# Minibinder edits against RimM

The target is the ribosome maturation factor RimM from an unclassified Bdellovibrionales bacterium, possibly just one domain of it.

Target sequence: MNKERSGKMEKQIEIGVSEKPHGIKGGFIFKLYHPEDSFLKSGMEIFLTPISAKSTLPKQGKTFEITNISFGNKVICYLRDIMDRTQVEEILPFSINISREVFPQVQDNEYYVADLIGMKVVNFKTKCEIGKISSYYDNGSQTIFVITMDDSGLKVDIPFTDSFFPLVDIEGGKVEVNLPIMVDDGTR

The site is made mostly of strands and loops, including target residues 109–113, 154–168 and 178–182. The binder has 65 residues.

Starting binder: MLKIKRIKVKVIFRYYTDDETGRKYAVAIWKDNGKYNSTTYYIEDGKIVGHVFNDIDVDPKDLKL

Predicted structure:
Amino acid sequence: MNKERSGKMEKQIEIGVSEKPHGIKGGFIFKLYHPEDSFLKSGMEIFLTPISAKSTLPKQGKTFEITNISFGNKVICYLRDIMDRTQVEEILPFSINISREVFPQVQDNEYYVADLIGMKVVNFKTKCEIGKISSYYDNGSQTIFVITMDDSGLKVDIPFTDSFFPLVDIEGGKVEVNLPIMVDDGTR
Amino acid sequence: MLKIKRIKVKVIFRYYTDDETGRKYAVAIWKDNGKYNSTTYYIEDGKIVGHVFNDIDVDPKDLKL
Repeated sequence: MNKERSGKMEKQIEIGVSEKPHGIKGGFIFKLYHPEDSFLKSGMEIFLTPISAKSTLPKQGKTFEITNISFGNKVICYLRDIMDRTQVEEILPFSINISREVFPQVQDNEYYVADLIGMKVVNFKTKCEIGKISSYYDNGSQTIFVITMDDSGLKVDIPFTDSFFPLVDIEGGKVEVNLPIMVDDGTR
Repeated sequence: MLKIKRIKVKVIFRYYTDDETGRKYAVAIWKDNGKYNSTTYYIEDGKIVGHVFNDIDVDPKDLKL
């Protein structure tokens, strides 16, 4: 009996893709977006979704168990019940997803970027909802979040600092942002 | 799975009007890794309409920290 398929899906986070086999004994080359930050290990389940009709994977995706994974010049992964190159080639290419629920706990003042993208942005002083976090980038010294403003669609870049982001409320689905405000009459 | 932290810094806002164009803007200034950083936010009708990151070390006297 598979109760997890009765209409409830865990939140899945895409962590990479696979397009090529490795060897003849069922290996996959995994191209992870952040291999240096990966916590993948033997025994973990991953959710694979097909990238193209070439893959025989179900359109909705399928769960597989990692039997071995190694991190070197290439990330090489083996999956339970996939034992030769023919089986590998039948399911390639795919996106690699993992449940948000298995992410390691973060320390205080530490956040996963995956949790912040899409969050509601509230102005810290007015408490009004003003936009959403739409993307991020790193400028070499700090993470910058891009806010798309609700009223204009304009994108505003804000460094991820405690002064600019006095509140980060993951459970409440919001951040508060301290942005400069000027009144109509020119007073501060 | 990218993890990040908020950088703990004090940010000061300075408000200006450009003498030539009348354009209003706010400059956010902070210190990070021994270097001063700033971002300029252009403001029209009380709303941010654009911004520029400034990679210039600012005279501490001008910061009034």

All structures here are computed, and every binding outcome is a prediction drawn from them, not a measurement. Each step edits the running best and is compared with it.

## I7N/A28E/V49K

Were the binder to take on I7N/A28E/V49K, the predicted result would be a loss of binding. In the binder's loop, N7 keeps the backbone hydrogen bond to target D162 but loses the one to F160. Strand residue A28 touches target F164, whereas E28 has no steady partner, nor does K49. Charge may suit these spots near hydrophobic target residues poorly.

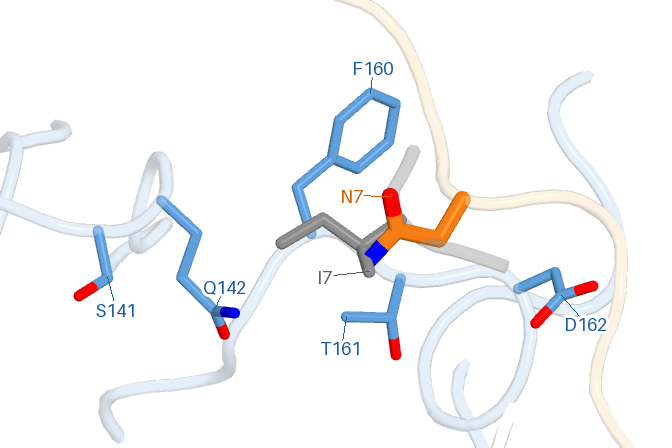
I7N beside target Q142, F160 and D162, with the old side chain gray, the new one orange and target residues blue. Only one of the repeated predictions is pictured each time, with dashes for its possible hydrogen bonds; the text counts only contacts that most of the models share.

## H51N

Predicted binding under H51N is improved. On the binder's fifth strand, histidine touches target V156 and hydrogen-bonds to D157. Asparagine gives up V156 and bonds to the backbone of D157, suggesting that a short amide fits this strand's edge better. H51N joins the running best.

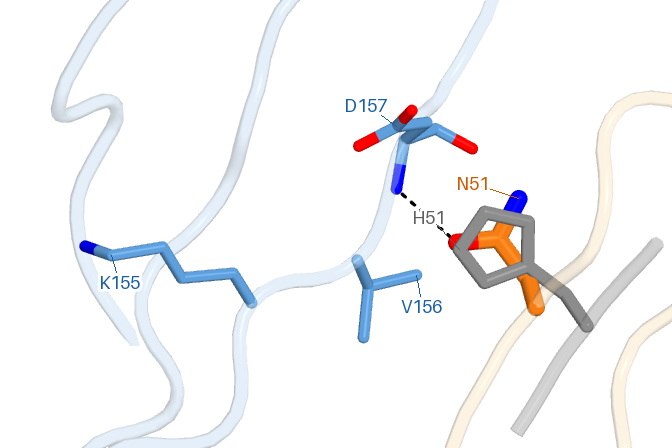
H51N with target K155, V156 and D157.

## I43D/N51V/I56Q

For the I43D/N51V/I56Q variant, predicted binding deteriorates sharply. V51 reaches target V156, but its side chain cannot hydrogen-bond to D157. Q56 loses the contact I56 makes with target S141, and position 43 has no steady partner either way. The missing hydrogen bond is one plausible cause.

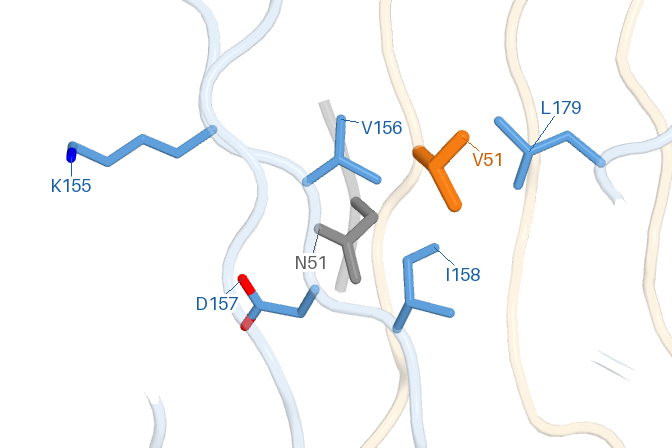
N51V with target V156, D157 and I158.

## R6M/Y41A/N51T

In the model, R6M/Y41A/N51T hurts binding. Loop residue M6 stays against target F160–D162 but lacks arginine's side-chain hydrogen bonds. On the fourth strand, A41 abandons tyrosine's contacts with target V156, D157, F164 and P180, and T51 lets go of D157. Both bonds to the D157 backbone thus disappear, though the blame cannot be divided.

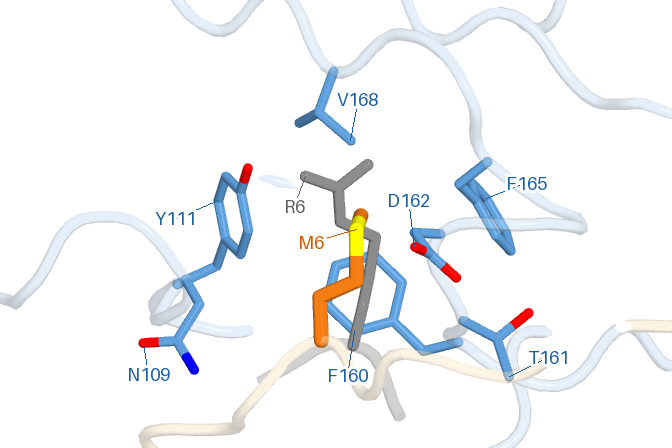
R6M with target N109, Y111 and F160–D162.

## K24E/A28I/I48M

It would seem that K24E/A28I/I48M leaves predicted affinity much lower. I28 adds target P180 to its F164 contact, M48 trades P180 for V156, and position 24 remains peripheral. Larger side chains may crowd the strands around target P180, which binder Y15 also loses, but the contacts do not clearly explain so large a drop.

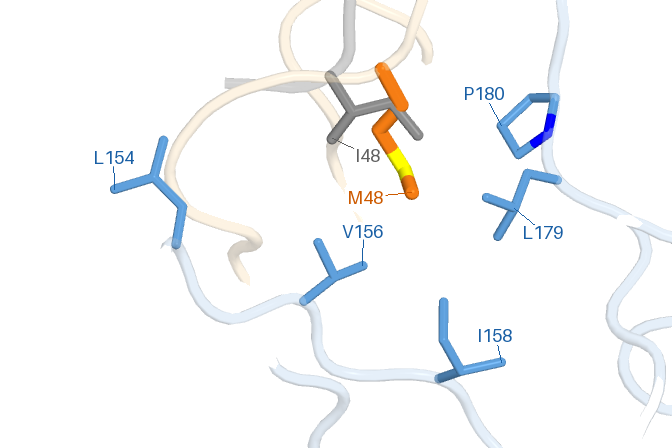
I48M with target V156, L179 and P180.

## R6I/I43F/F53S

With R6I/I43F/F53S, the expected result is essentially no change in binding. I6 gives up arginine's side-chain hydrogen bonds, and S53 leaves target I144 and P159. Meanwhile F43, on the fourth strand, reaches target P180, I181 and M182, where isoleucine has no steady contact. Gains and losses may cancel, and the running best stands.

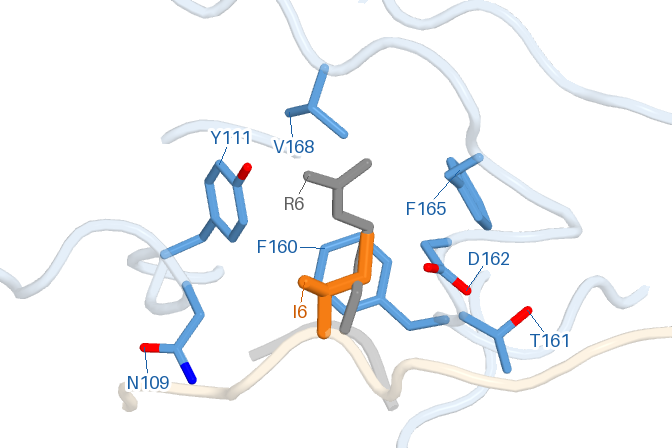
R6I with target N109, Y111 and F160–D162.

## I7L/K8E/V27I

Predicted binding under I7L/K8E/V27I is preserved. L7 keeps the backbone bonds to target F160 and D162, which need no particular side chain. E8 adds a hydrogen bond to target N109, and position 27 stays off the interface. The edits are not kept.

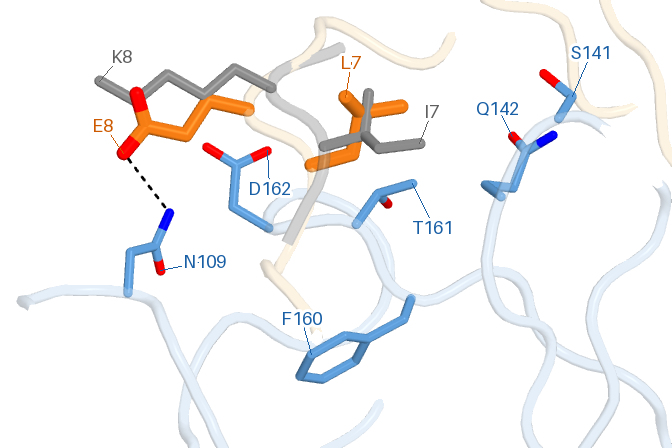
I7L and K8E with target N109, F160 and D162.

## I7L/K8P/F53I

For I7L/K8P/F53I, modelled binding persists about unchanged. L7 again holds its backbone bonds, P8 only grazes target D162, and I53 loses target I144 and P159. Neither the lysine nor the ring appears essential in this design, and the running best stays.

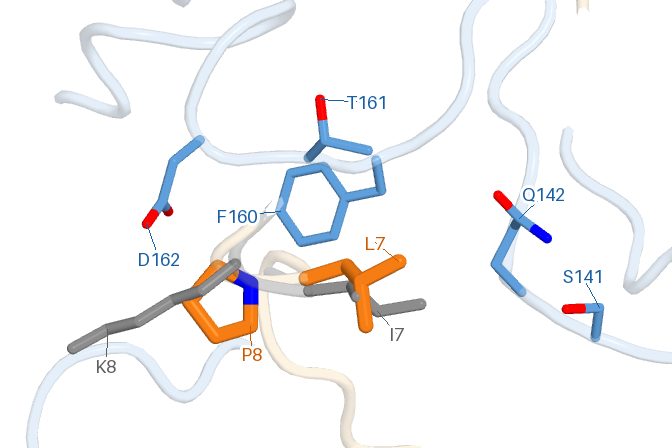
I7L and K8P with target F160, T161 and D162.

## Y16R

In the model, Y16R neither helps nor hurts binding. This second-strand position has no steady target contact as either residue, which probably explains the indifference. The edit is not kept.

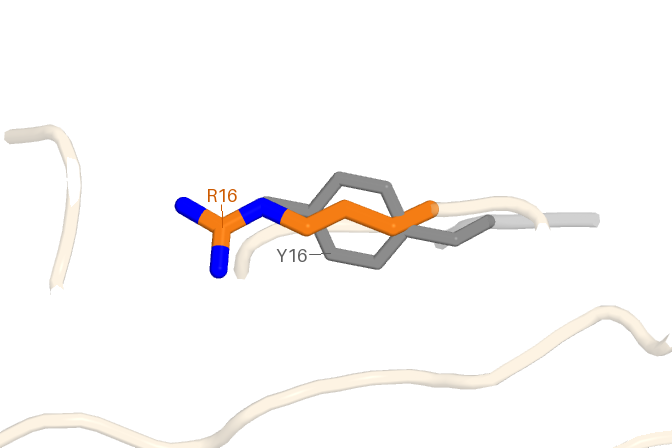
Y16R, with no target residue close enough to be drawn.

## M1P/I4Y/I43F

M1P/I4Y/I43F leaves predicted affinity higher. At the binder's N-terminus, P1 exchanges methionine's contacts with target I15, S38, F39 and F103 for a backbone hydrogen bond to H34. Y4, on the first strand, keeps its backbone bond to target Y111 and swaps F145 for Y136. F43 again covers target P180–M182, a largely nonpolar surface suited to a ring. No edit is isolated, and all three carry forward.

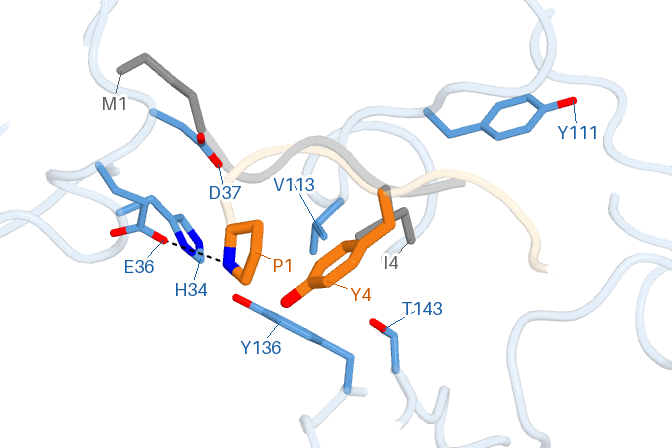
I4Y and M1P with target H34, Y111, V113 and Y136.

## Y4I/I7P/K10E

Were the binder to take on Y4I/I7P/K10E, the predicted result would be improved binding. Restored I4 regains contact with target Y111 and F145, and binder P1 now rests against target F39, F103 and Y112. P7 loses the backbone bond to target F160, keeps the one to D162 and touches T161. Proline may steady this loop, while E10, like lysine, only brushes target S163. This becomes the running best.

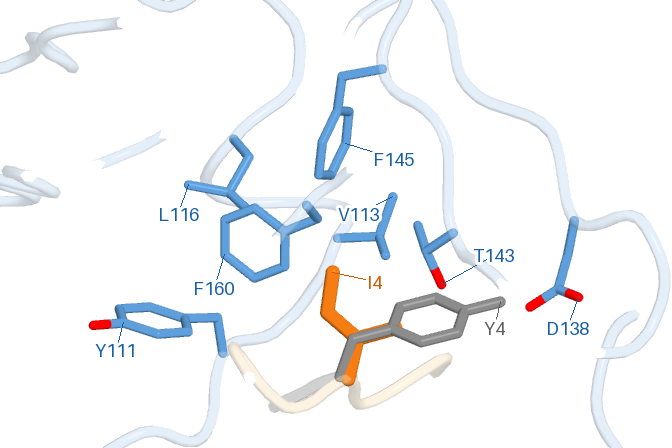
Y4I with target Y111, V113, F145 and F160.

## F43L/N51R/F53I

Predicted binding under F43L/N51R/F53I is severely impaired. L43 keeps only target M182, and I53 leaves target I144 and P159. R51 forms a salt bridge with target D157 but loses the bond to its backbone. The charge pair apparently cannot offset the combined losses.

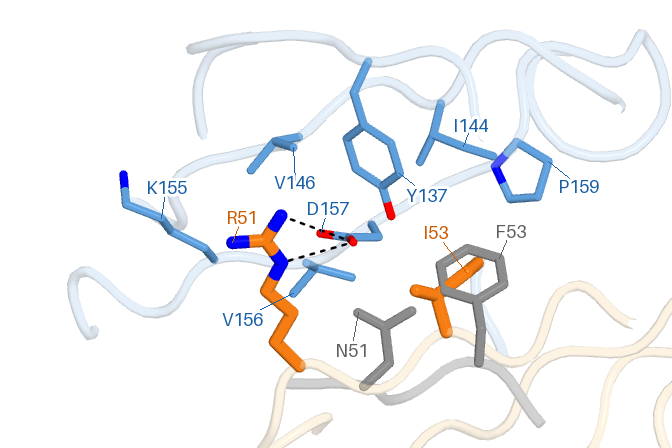
F53I and N51R with target I144, K155, D157 and P159.

## L2A/I4W/G46A

For L2A/I4W/G46A, binding probably deteriorates. Backbone bonds to target V113 and Y111 survive, but A2 no longer reaches target Y136. W4, like tyrosine before it, touches Y136 rather than F145, hinting that large rings sit differently in this pocket. Loop position 46 still only skims target M182.

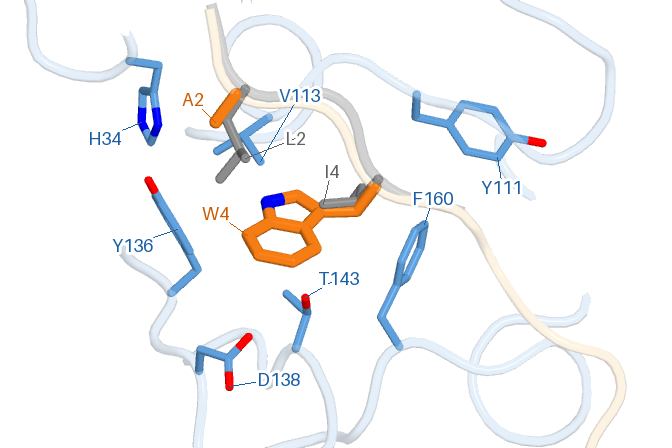
I4W and L2A with target H34, Y111, V113 and Y136.

## E10D/K24Y/F43L

E10D/K24Y/F43L hurts modelled binding. D10 and Y24 keep their predecessors' partners, target S163 and M182 respectively. L43 again loses target P180 and I181, and binder Y15 loses its bond to the I181 backbone. Thinner coverage of this patch is the likeliest explanation.

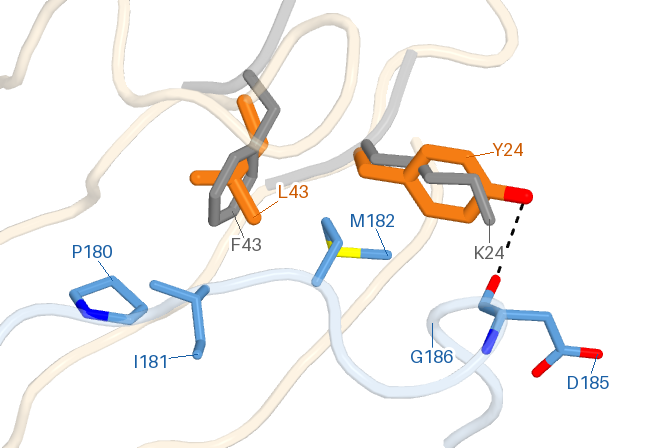
K24Y and F43L with target P180, I181 and M182.

## L2S/E10D/G46Y

It would seem that L2S/E10D/G46Y leaves predicted affinity lower. S2, like alanine, keeps the backbone bond to target V113 but misses Y136, while D10 remains marginal. Y46 gains contacts with target M182–D184, which apparently fail to compensate.

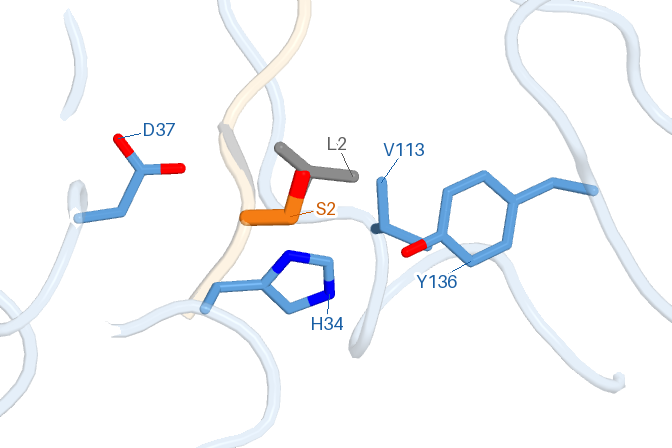
L2S with target H34, V113 and Y136.

## D32E/Y41L/V49I

With D32E/Y41L/V49I, the expected result is about the same binding. L41 keeps target P180 but loses V156, L179 and the D157 backbone bond. The longer E32, on the third strand, gains a hydrogen bond to target Q142, possibly offsetting this. I49 touches target L154 as valine does. The edits are not kept.

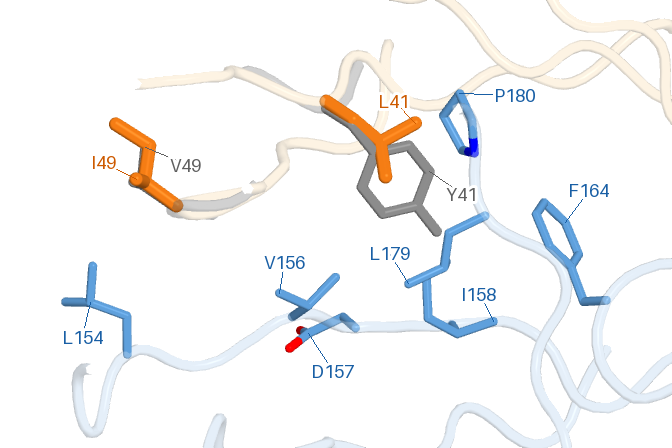
Y41L and V49I with target L154, V156, D157 and P180.

## K8R/V11F/F53I

Predicted binding under K8R/V11F/F53I is impaired. R8 stays against target D162, and loop residue F11 adds target N178 to valine's S163 and F164. I53 retains target D157 but loses I144 and P159. Since an earlier design tolerates F53I, the added bulk at position 11 may contribute.

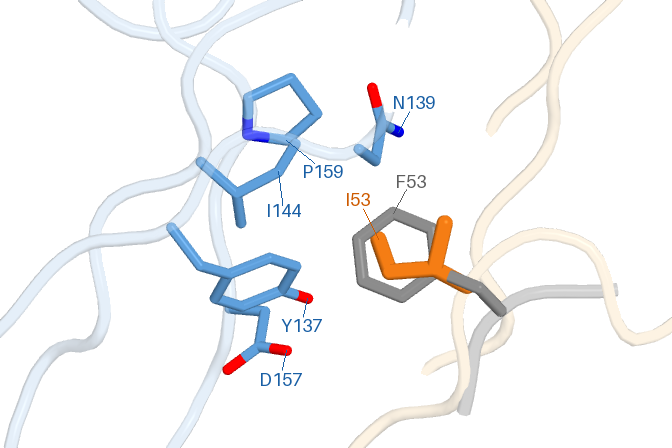
F53I with target I144, D157 and P159.

## K8R

For K8R alone, modelled binding persists about unchanged. Both positively charged side chains lie against target D162, and the edit is not kept. This points to V11F, F53I or their combination as the source of the previous loss.

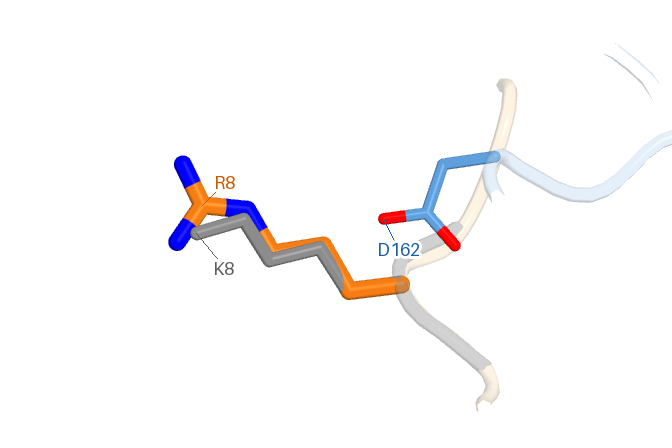
K8R beside target D162.

## The overall best

The best design carries M1P/I7P/K10E/I43F/H51N, with I4 restored. It is predicted to bind far better than the start, and its interface is modelled with confidence.

Final binder: PLKIKRPKVEVIFRYYTDDETGRKYAVAIWKDNGKYNSTTYYFEDGKIVGNVFNDIDVDPKDLKL

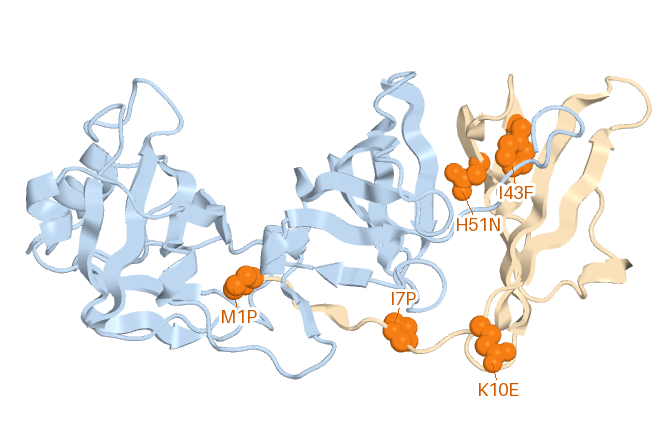
The final complex, with the target pale blue, the binder pale orange and side chains that differ from the start as orange spheres.

## What the target wants

The predictions favor an N-terminal segment held by backbone hydrogen bonds from binder positions 2, 4, 6 and 7 to target V113, Y111, N109 and D162. Leucine at 2 reaches target Y136, and isoleucine at 4 reaches F145. Prolines fit at 1 and 7, though neither is tested alone.

On the binder's strands, they favor a short amide at 51 for the target D157 backbone, the only gain traced to a single edit. They also favor phenylalanine at 43 over target P180–M182, with alanine at 28 and isoleucine at 48 nearby. Binder R6, Y41 and F53 each make broad contacts, yet each is replaced in some variant without a net predicted loss. Positions 8 and 16 appear tolerant.

The changes to avoid, all inferred from combined edits, are shrinking L2, placing tryptophan at 4, adding charge or bulk at 28, cutting Y41 to alanine, reducing F43 to leucine, and replacing N51 with valine, threonine or arginine.